Nanobody substitutions against a tyrosine phosphatase domain protein

The target is a tyrosine specific protein phosphatases domain-containing protein. The site for the nanobody binder spans one face of a helix, a neighbouring loop and a tyrosine from another helix.

Target sequence: MSKISPNYYQAHSPSKERLHDLRRLVEREGRSIPDDFDIDDIHWVTDRVGITDFEGCSEAVIRNYFTINVAGELDSSAQIQADIDPGSGKVQKELDTLIVLMHKALTDNDDTKVVVHCAMGMERSPLTVVWYLHKYHDKTIDEAYKMVQDARPAAVDRRDWIDL

Starting nanobody: EVQLVESGGGLVQPGGSLRLSCTTSTSISSFSLMGWYRQAPGKQRELVASISRDDITVYADSMKGRFTISRDNARNTVFLEMNNLTTEDTAVYYCNADLLGSRGRLYSYWGQGTQVTVSS

Modelled complex:
Amino acid sequence: MSKISPNYYQAHSPSKERLHDLRRLVEREGRSIPDDFDIDDIHWVTDRVGITDFEGCSEAVIRNYFTINVAGELDSSAQIQADIDPGSGKVQKELDTLIVLMHKALTDNDDTKVVVHCAMGMERSPLTVVWYLHKYHDKTIDEAYKMVQDARPAAVDRRDWIDL
Amino acid sequence: EVQLVESGGGLVQPGGSLRLSCTTSTSISSFSLMGWYRQAPGKQRELVASISRDDITVYADSMKGRFTISRDNARNTVFLEMNNLTTEDTAVYYCNADLLGSRGRLYSYWGQGTQVTVSS
């Protein structure tokens, strides 16, 4: 019988152990994750802008939300396929492009809801929403991250990927 | 006055290719984003592809891998290369240019559209 890799279960779904690891990461930032937090839920930062992980994308598509994948390594069912690549050296330009498309979708129809996802909904998709709030809603980066982290406590501050 | 002029549409057989062009009256580097949208009869207008002034591209999922957007600043032109066309790609294709003003105000400019028909 072949051995199943020890990393297999961590790569395919969050577990209680993985959620404990996420809590430790957030606690190093001086915050805590509620006990009822579910990483696969869609968490709404505003009435019409939400964040989820890869697994939560399918629910957003079923609900007919305007869905954006920002993790180029993933083959998701999101309507819009993009790539925020931390190693590219072009993260700010990638963000600037995506938030114009978000803004168009939201202004074209007052009923439109936008959901942005990446692999875990912790880094790339939170940063995308932070940048959107900063550029279109007059929020400082600190204020935008507070709004995002209040809605999705697992979100990690990654402003170090952009040159402010 | 900003003007966008599309060309390159027409009739093509399934599996065929077309190249659309959109020429602007203003330098294309002045726009935050340019792109192509399409609208089939009885359907809503949908994004096909967008390109920023920094050459960052975004594609609708259904066009990924078949269509390529590019730009030529010297010619004030944005291109859409469409390959492996199917009857599902039949639509009017519109060029779009977006100018981002102060406080997030978006000024969108649209061409008149060019018809693409995929039929045997």

Every structure and outcome here is computed, and none comes from measurement. Residues are numbered sequentially along each chain, not by an antibody scheme, and each trial alters the best design so far and is compared with it.

1. What does Asp54→Tyr do in the binder's CDR2 loop? Prediction: It is expected to enhance affinity. The aspartate lies against target Lys93 and forms a salt bridge with it, while tyrosine keeps the contact without the charge pair. An aromatic ring along the lysine's hydrocarbon stem may be worth more than that bridge. Tyr54 is carried forward.

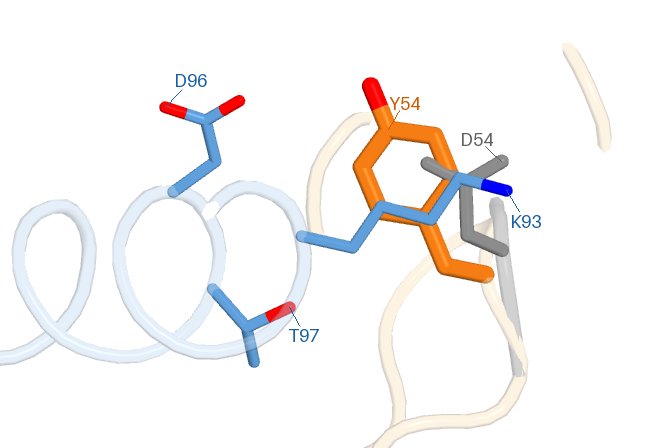
Asp54→Tyr with target Lys93, Asp96 and Thr97, showing the old side chain in gray, the new one in orange and target residues in blue. Each close-up shows one of several predicted models, with close polar atoms joined by dashes; only those that persist from model to model count as bonds in the text.

2. How does Ser108→Phe fare in CDR3? Prediction: The variant is a far poorer predicted binder. Serine only grazes target Lys104, and with phenylalanine the complex cannot be modelled reliably. There may be too little room for a ring, so Ser108 stays.

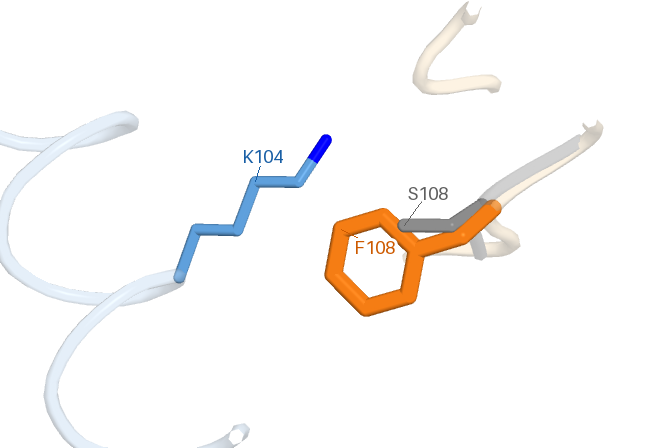
Ser108→Phe near target Lys104, with the variant laid onto the earlier design's pose.

3. What follows from Asn96→Gly, at the base of CDR3? Prediction: It is predicted to weaken binding greatly. Asparagine hydrogen-bonds to target Lys104, whereas the glycine variant has no dependable placement. Losing that bond or loosening the loop could be responsible. Asn96 remains.

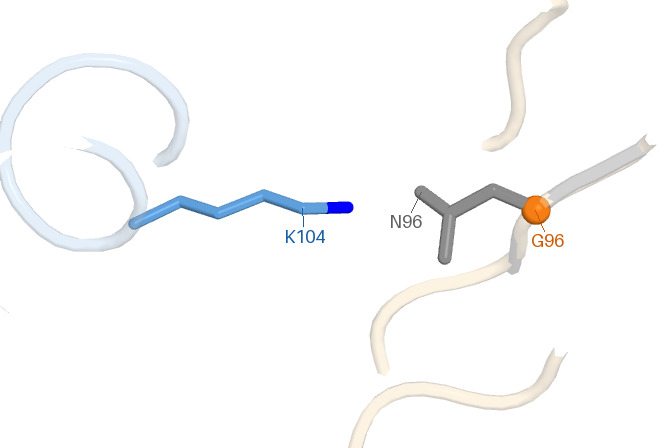
Asn96→Gly near target Lys104, with the variant superimposed on the earlier pose.

4. What about Val58→Ile in CDR2? Prediction: Predicted binding is improved. Valine touches target Ala82 and Leu101; isoleucine keeps both and also reaches Thr97 and Leu98. Its extra carbon probably fills a largely hydrophobic space between the target's loop and helix. Ile58 joins Tyr54 in the best design so far.

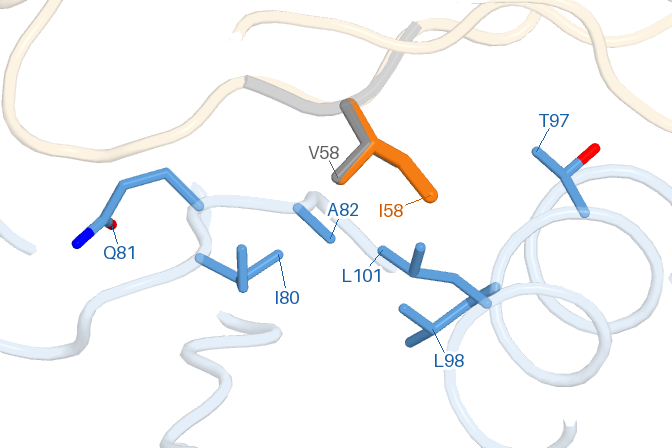
Val58→Ile among target Ile80, Gln81, Ala82, Thr97, Leu98 and Leu101.

5. How does Ile56→Leu, also in CDR2, compare? Prediction: It is expected to reduce affinity sharply. Both isomers rest against target Lys93, Glu94 and Thr97. Elsewhere, binder Trp110 gains contact with target Lys104, while binder Leu47 and Ile58 lose target Ile80 and Ala82, respectively. Moving the side chain's branch point may disturb how the nanobody sits against the loop. Ile56 is retained.

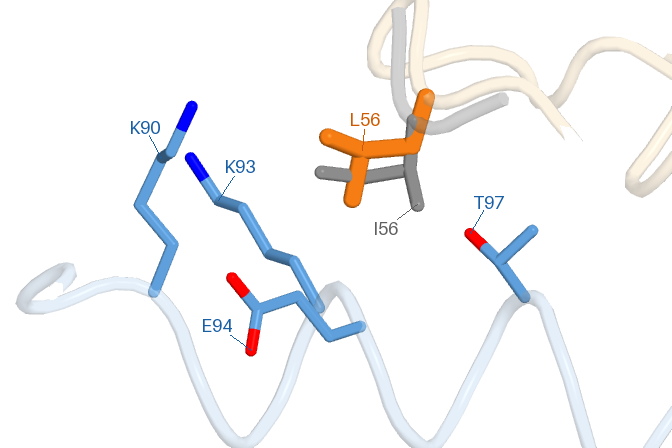
Ile56→Leu beside target Lys90, Lys93, Glu94 and Thr97.

6. What happens with Gly104→Pro in CDR3? Prediction: Predicted binding is greatly reduced. The glycine backbone hydrogen-bonds to target His103, and the proline variant yields no trustworthy arrangement. Proline restricts the backbone and lacks an amide hydrogen, either of which could disrupt this stretch of loop. Gly104 stays.

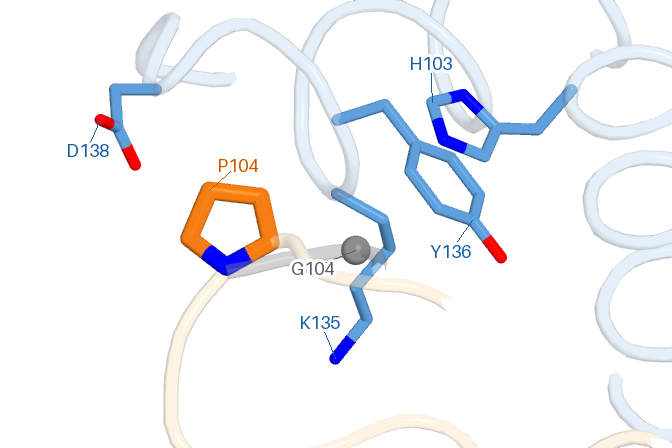
Gly104→Pro with target His103, Lys135, Tyr136 and Asp138.

7. What is the effect of Ile58→Thr in CDR2? Prediction: This is a much poorer predicted binder. Isoleucine nestles against target Ala82, Thr97, Leu98 and Leu101, but with threonine the binding mode is uncertain. A smaller side chain bearing a hydroxyl probably suits this greasy patch less well. Ile58 is kept.

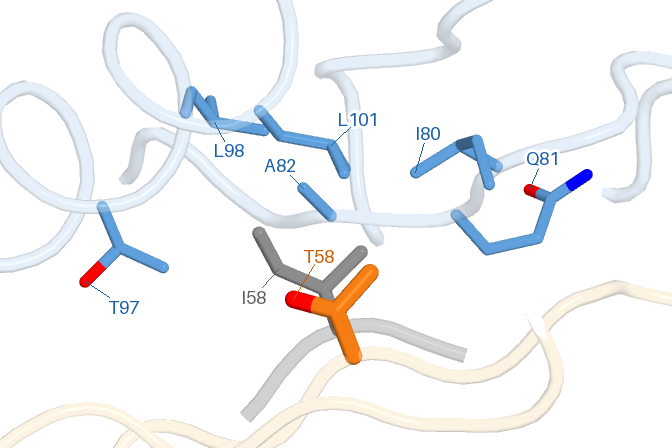
Ile58→Thr among target Ile80, Gln81, Ala82, Thr97, Leu98 and Leu101.

8. Where does Leu100→Val in CDR3 lead? Prediction: It is predicted to strengthen binding. Leucine touches only target Tyr136, while valine also meets the target's own Val100 and His103. Binder Leu106 gains contact with target Thr107 as well. A shorter side chain can thus touch more, perhaps by letting the loop settle closer to the helix. The substitution is carried forward.

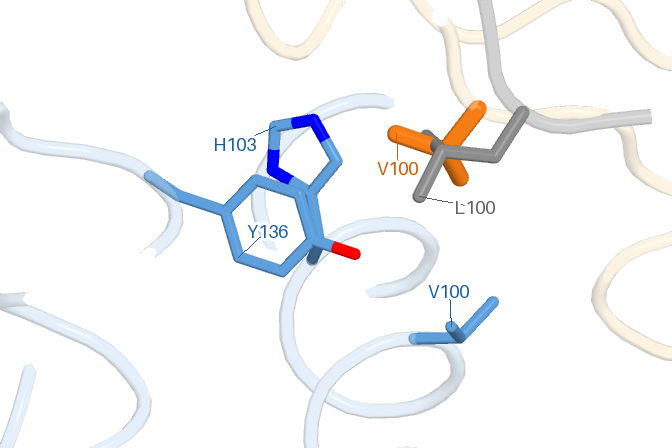
Binder Leu100→Val facing target Val100, His103 and Tyr136.

9. What does Ile56→Phe bring to CDR2? Prediction: It is expected to reduce affinity greatly. The ring keeps isoleucine's contacts with target Glu94 and Thr97 but exchanges Lys93 for Asp83. It may fit the helix surface less snugly than a compact side chain does. Ile56 remains.

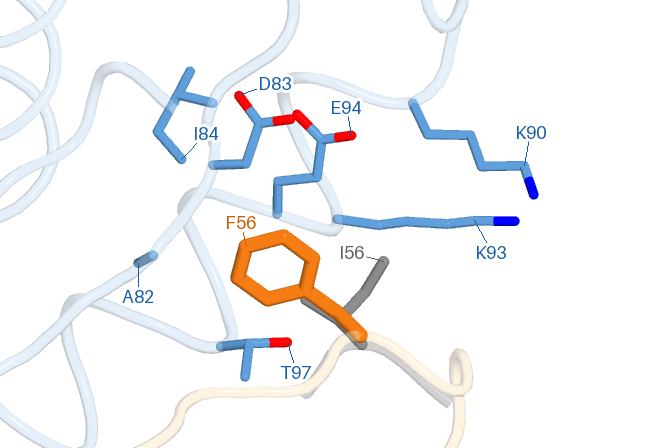
Ile56→Phe with target Asp83, Lys93, Glu94, Thr97 and their neighbours.

10. How does Tyr54→Asn fare in CDR2? Prediction: It is predicted to weaken binding severely. Tyrosine leans on target Lys93, whereas asparagine finds no consistent partner and the nanobody shifts position. With neither aspartate's charge nor tyrosine's broad surface, it may have little hold on the lysine. Tyr54 stays.

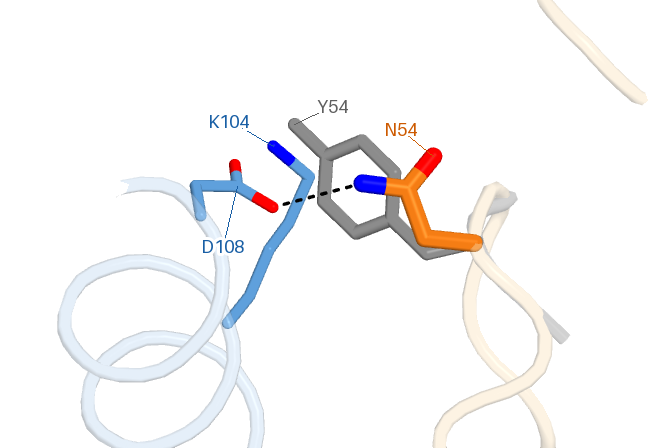
Tyr54→Asn with target Lys104 and Asp108, the old binder laid onto the new pose.

11. And Tyr54→Gly, at the same position? Prediction: Predicted binding is sharply reduced. The ring that met target Lys93 is gone, and the variant cannot be placed with confidence. This is consistent with a need for a side chain that engages the lysine, though added flexibility could also matter. Tyr54 is kept.

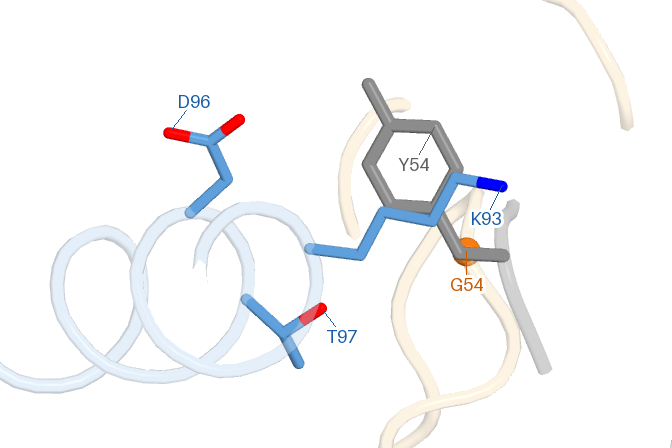
Tyr54→Gly near target Lys93, Asp96 and Thr97, with the variant laid onto the earlier pose.

12. What comes of Val100→Phe in the binder's CDR3? Prediction: The result is a far poorer predicted binder. Phenylalanine touches target Val100, His103 and Tyr136, just as valine does, but binder Leu106 loses target Thr107. That contact is also absent with leucine at binder position 100, suggesting that larger residues prop the loop away from the helix. Valine is retained.

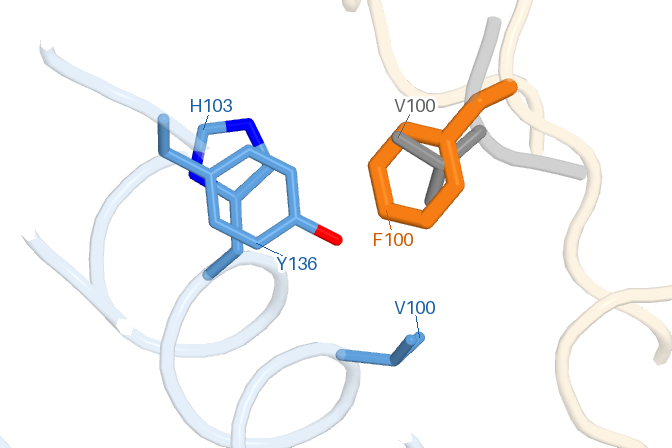
Binder Val100→Phe facing target Val100, His103 and Tyr136.

13. What does Ile56→Val do in CDR2? Prediction: Predicted binding is essentially unchanged. Valine preserves the contacts with target Lys93, Glu94 and Thr97. Both residues branch at the beta carbon, next to the backbone, so that shape seems to matter more than isoleucine's extra carbon. The best design so far keeps Ile56.

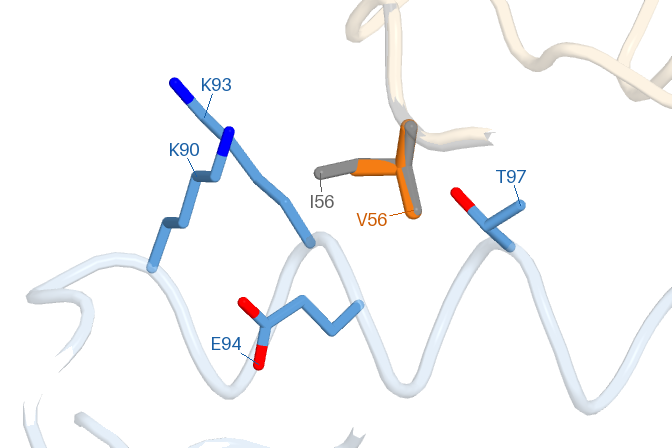
Ile56→Val beside target Lys90, Lys93, Glu94 and Thr97.

14. How does Ile56→Tyr compare? Prediction: It is expected to reduce affinity. Tyrosine still meets target Glu94 and Thr97, loses Lys93, and hydrogen-bonds to the backbone of target Asp83. That bond may partly offset an awkward ring, which would explain a milder setback than with phenylalanine. Ile56 stays.

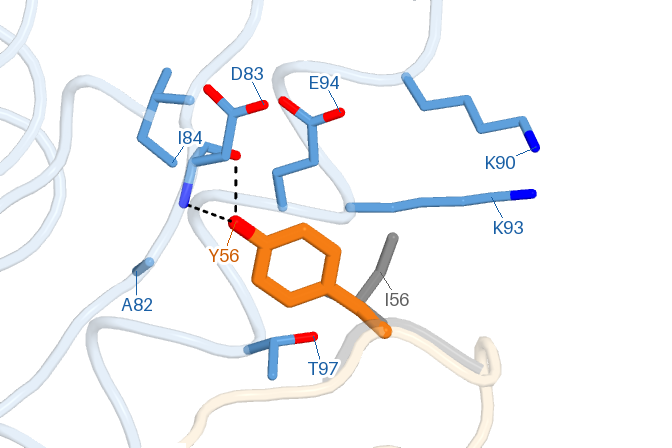
Ile56→Tyr with target Asp83, Lys93, Glu94, Thr97 and their neighbours.

15. What happens with Ile56→His? Prediction: It is predicted to weaken binding greatly. Isoleucine's fit against target Lys93, Glu94 and Thr97 gives way to a model too uncertain for its contacts to explain the result. A flat, polar ring may be a poor stand-in for a branched hydrocarbon. The substitution is dropped.

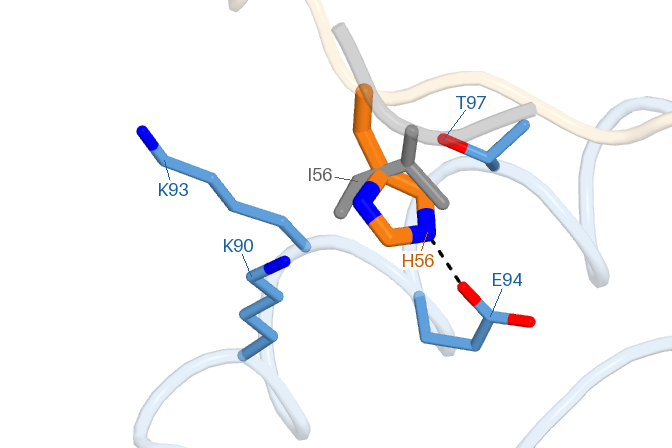
Ile56→His beside target Lys90, Lys93, Glu94 and Thr97.

The best design overall combines Asp54→Tyr, Val58→Ile and Leu100→Val. It is a far better predicted binder than the starting nanobody, and its interface is modelled with confidence.

Final nanobody: EVQLVESGGGLVQPGGSLRLSCTTSTSISSFSLMGWYRQAPGKQRELVASISRYDITIYADSMKGRFTISRDNARNTVFLEMNNLTTEDTAVYYCNADLVGSRGRLYSYWGQGTQVTVSS

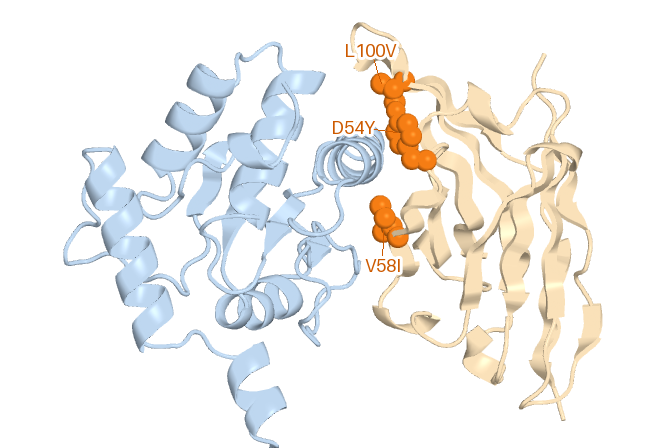
The final complex, with the target pale blue, the binder pale orange and the substituted side chains Tyr54, Ile58 and Val100 as orange spheres.

What, then, does this target want from a binder? In CDR2, the predictions favor tyrosine at position 54 against target Lys93, isoleucine or valine at 56 on the helix, and isoleucine at 58 between helix and loop. In CDR3, they favor a compact valine at 100 and glycine at 104, both beside target His103.

Target Lys104 forms a salt bridge with binder Asp98 and a hydrogen bond with binder Ser108 in the final model. Binder Leu33 and Leu47 cover target Leu101, binder Ser52 hydrogen-bonds to target Thr97, and the backbones of binder Tyr59 and Asp61 pair with target Gln81 and Gln79. Of these binder residues only Ser108 is varied, so the others' importance is inferred from contacts alone.

The predictions disfavor asparagine or glycine at binder position 54, leucine or rings at 56, threonine at 58, glycine in place of Asn96, proline at 104, and phenylalanine at 100 or 108. Overall, they favor side chains whose shape matches the local surface over bulk alone.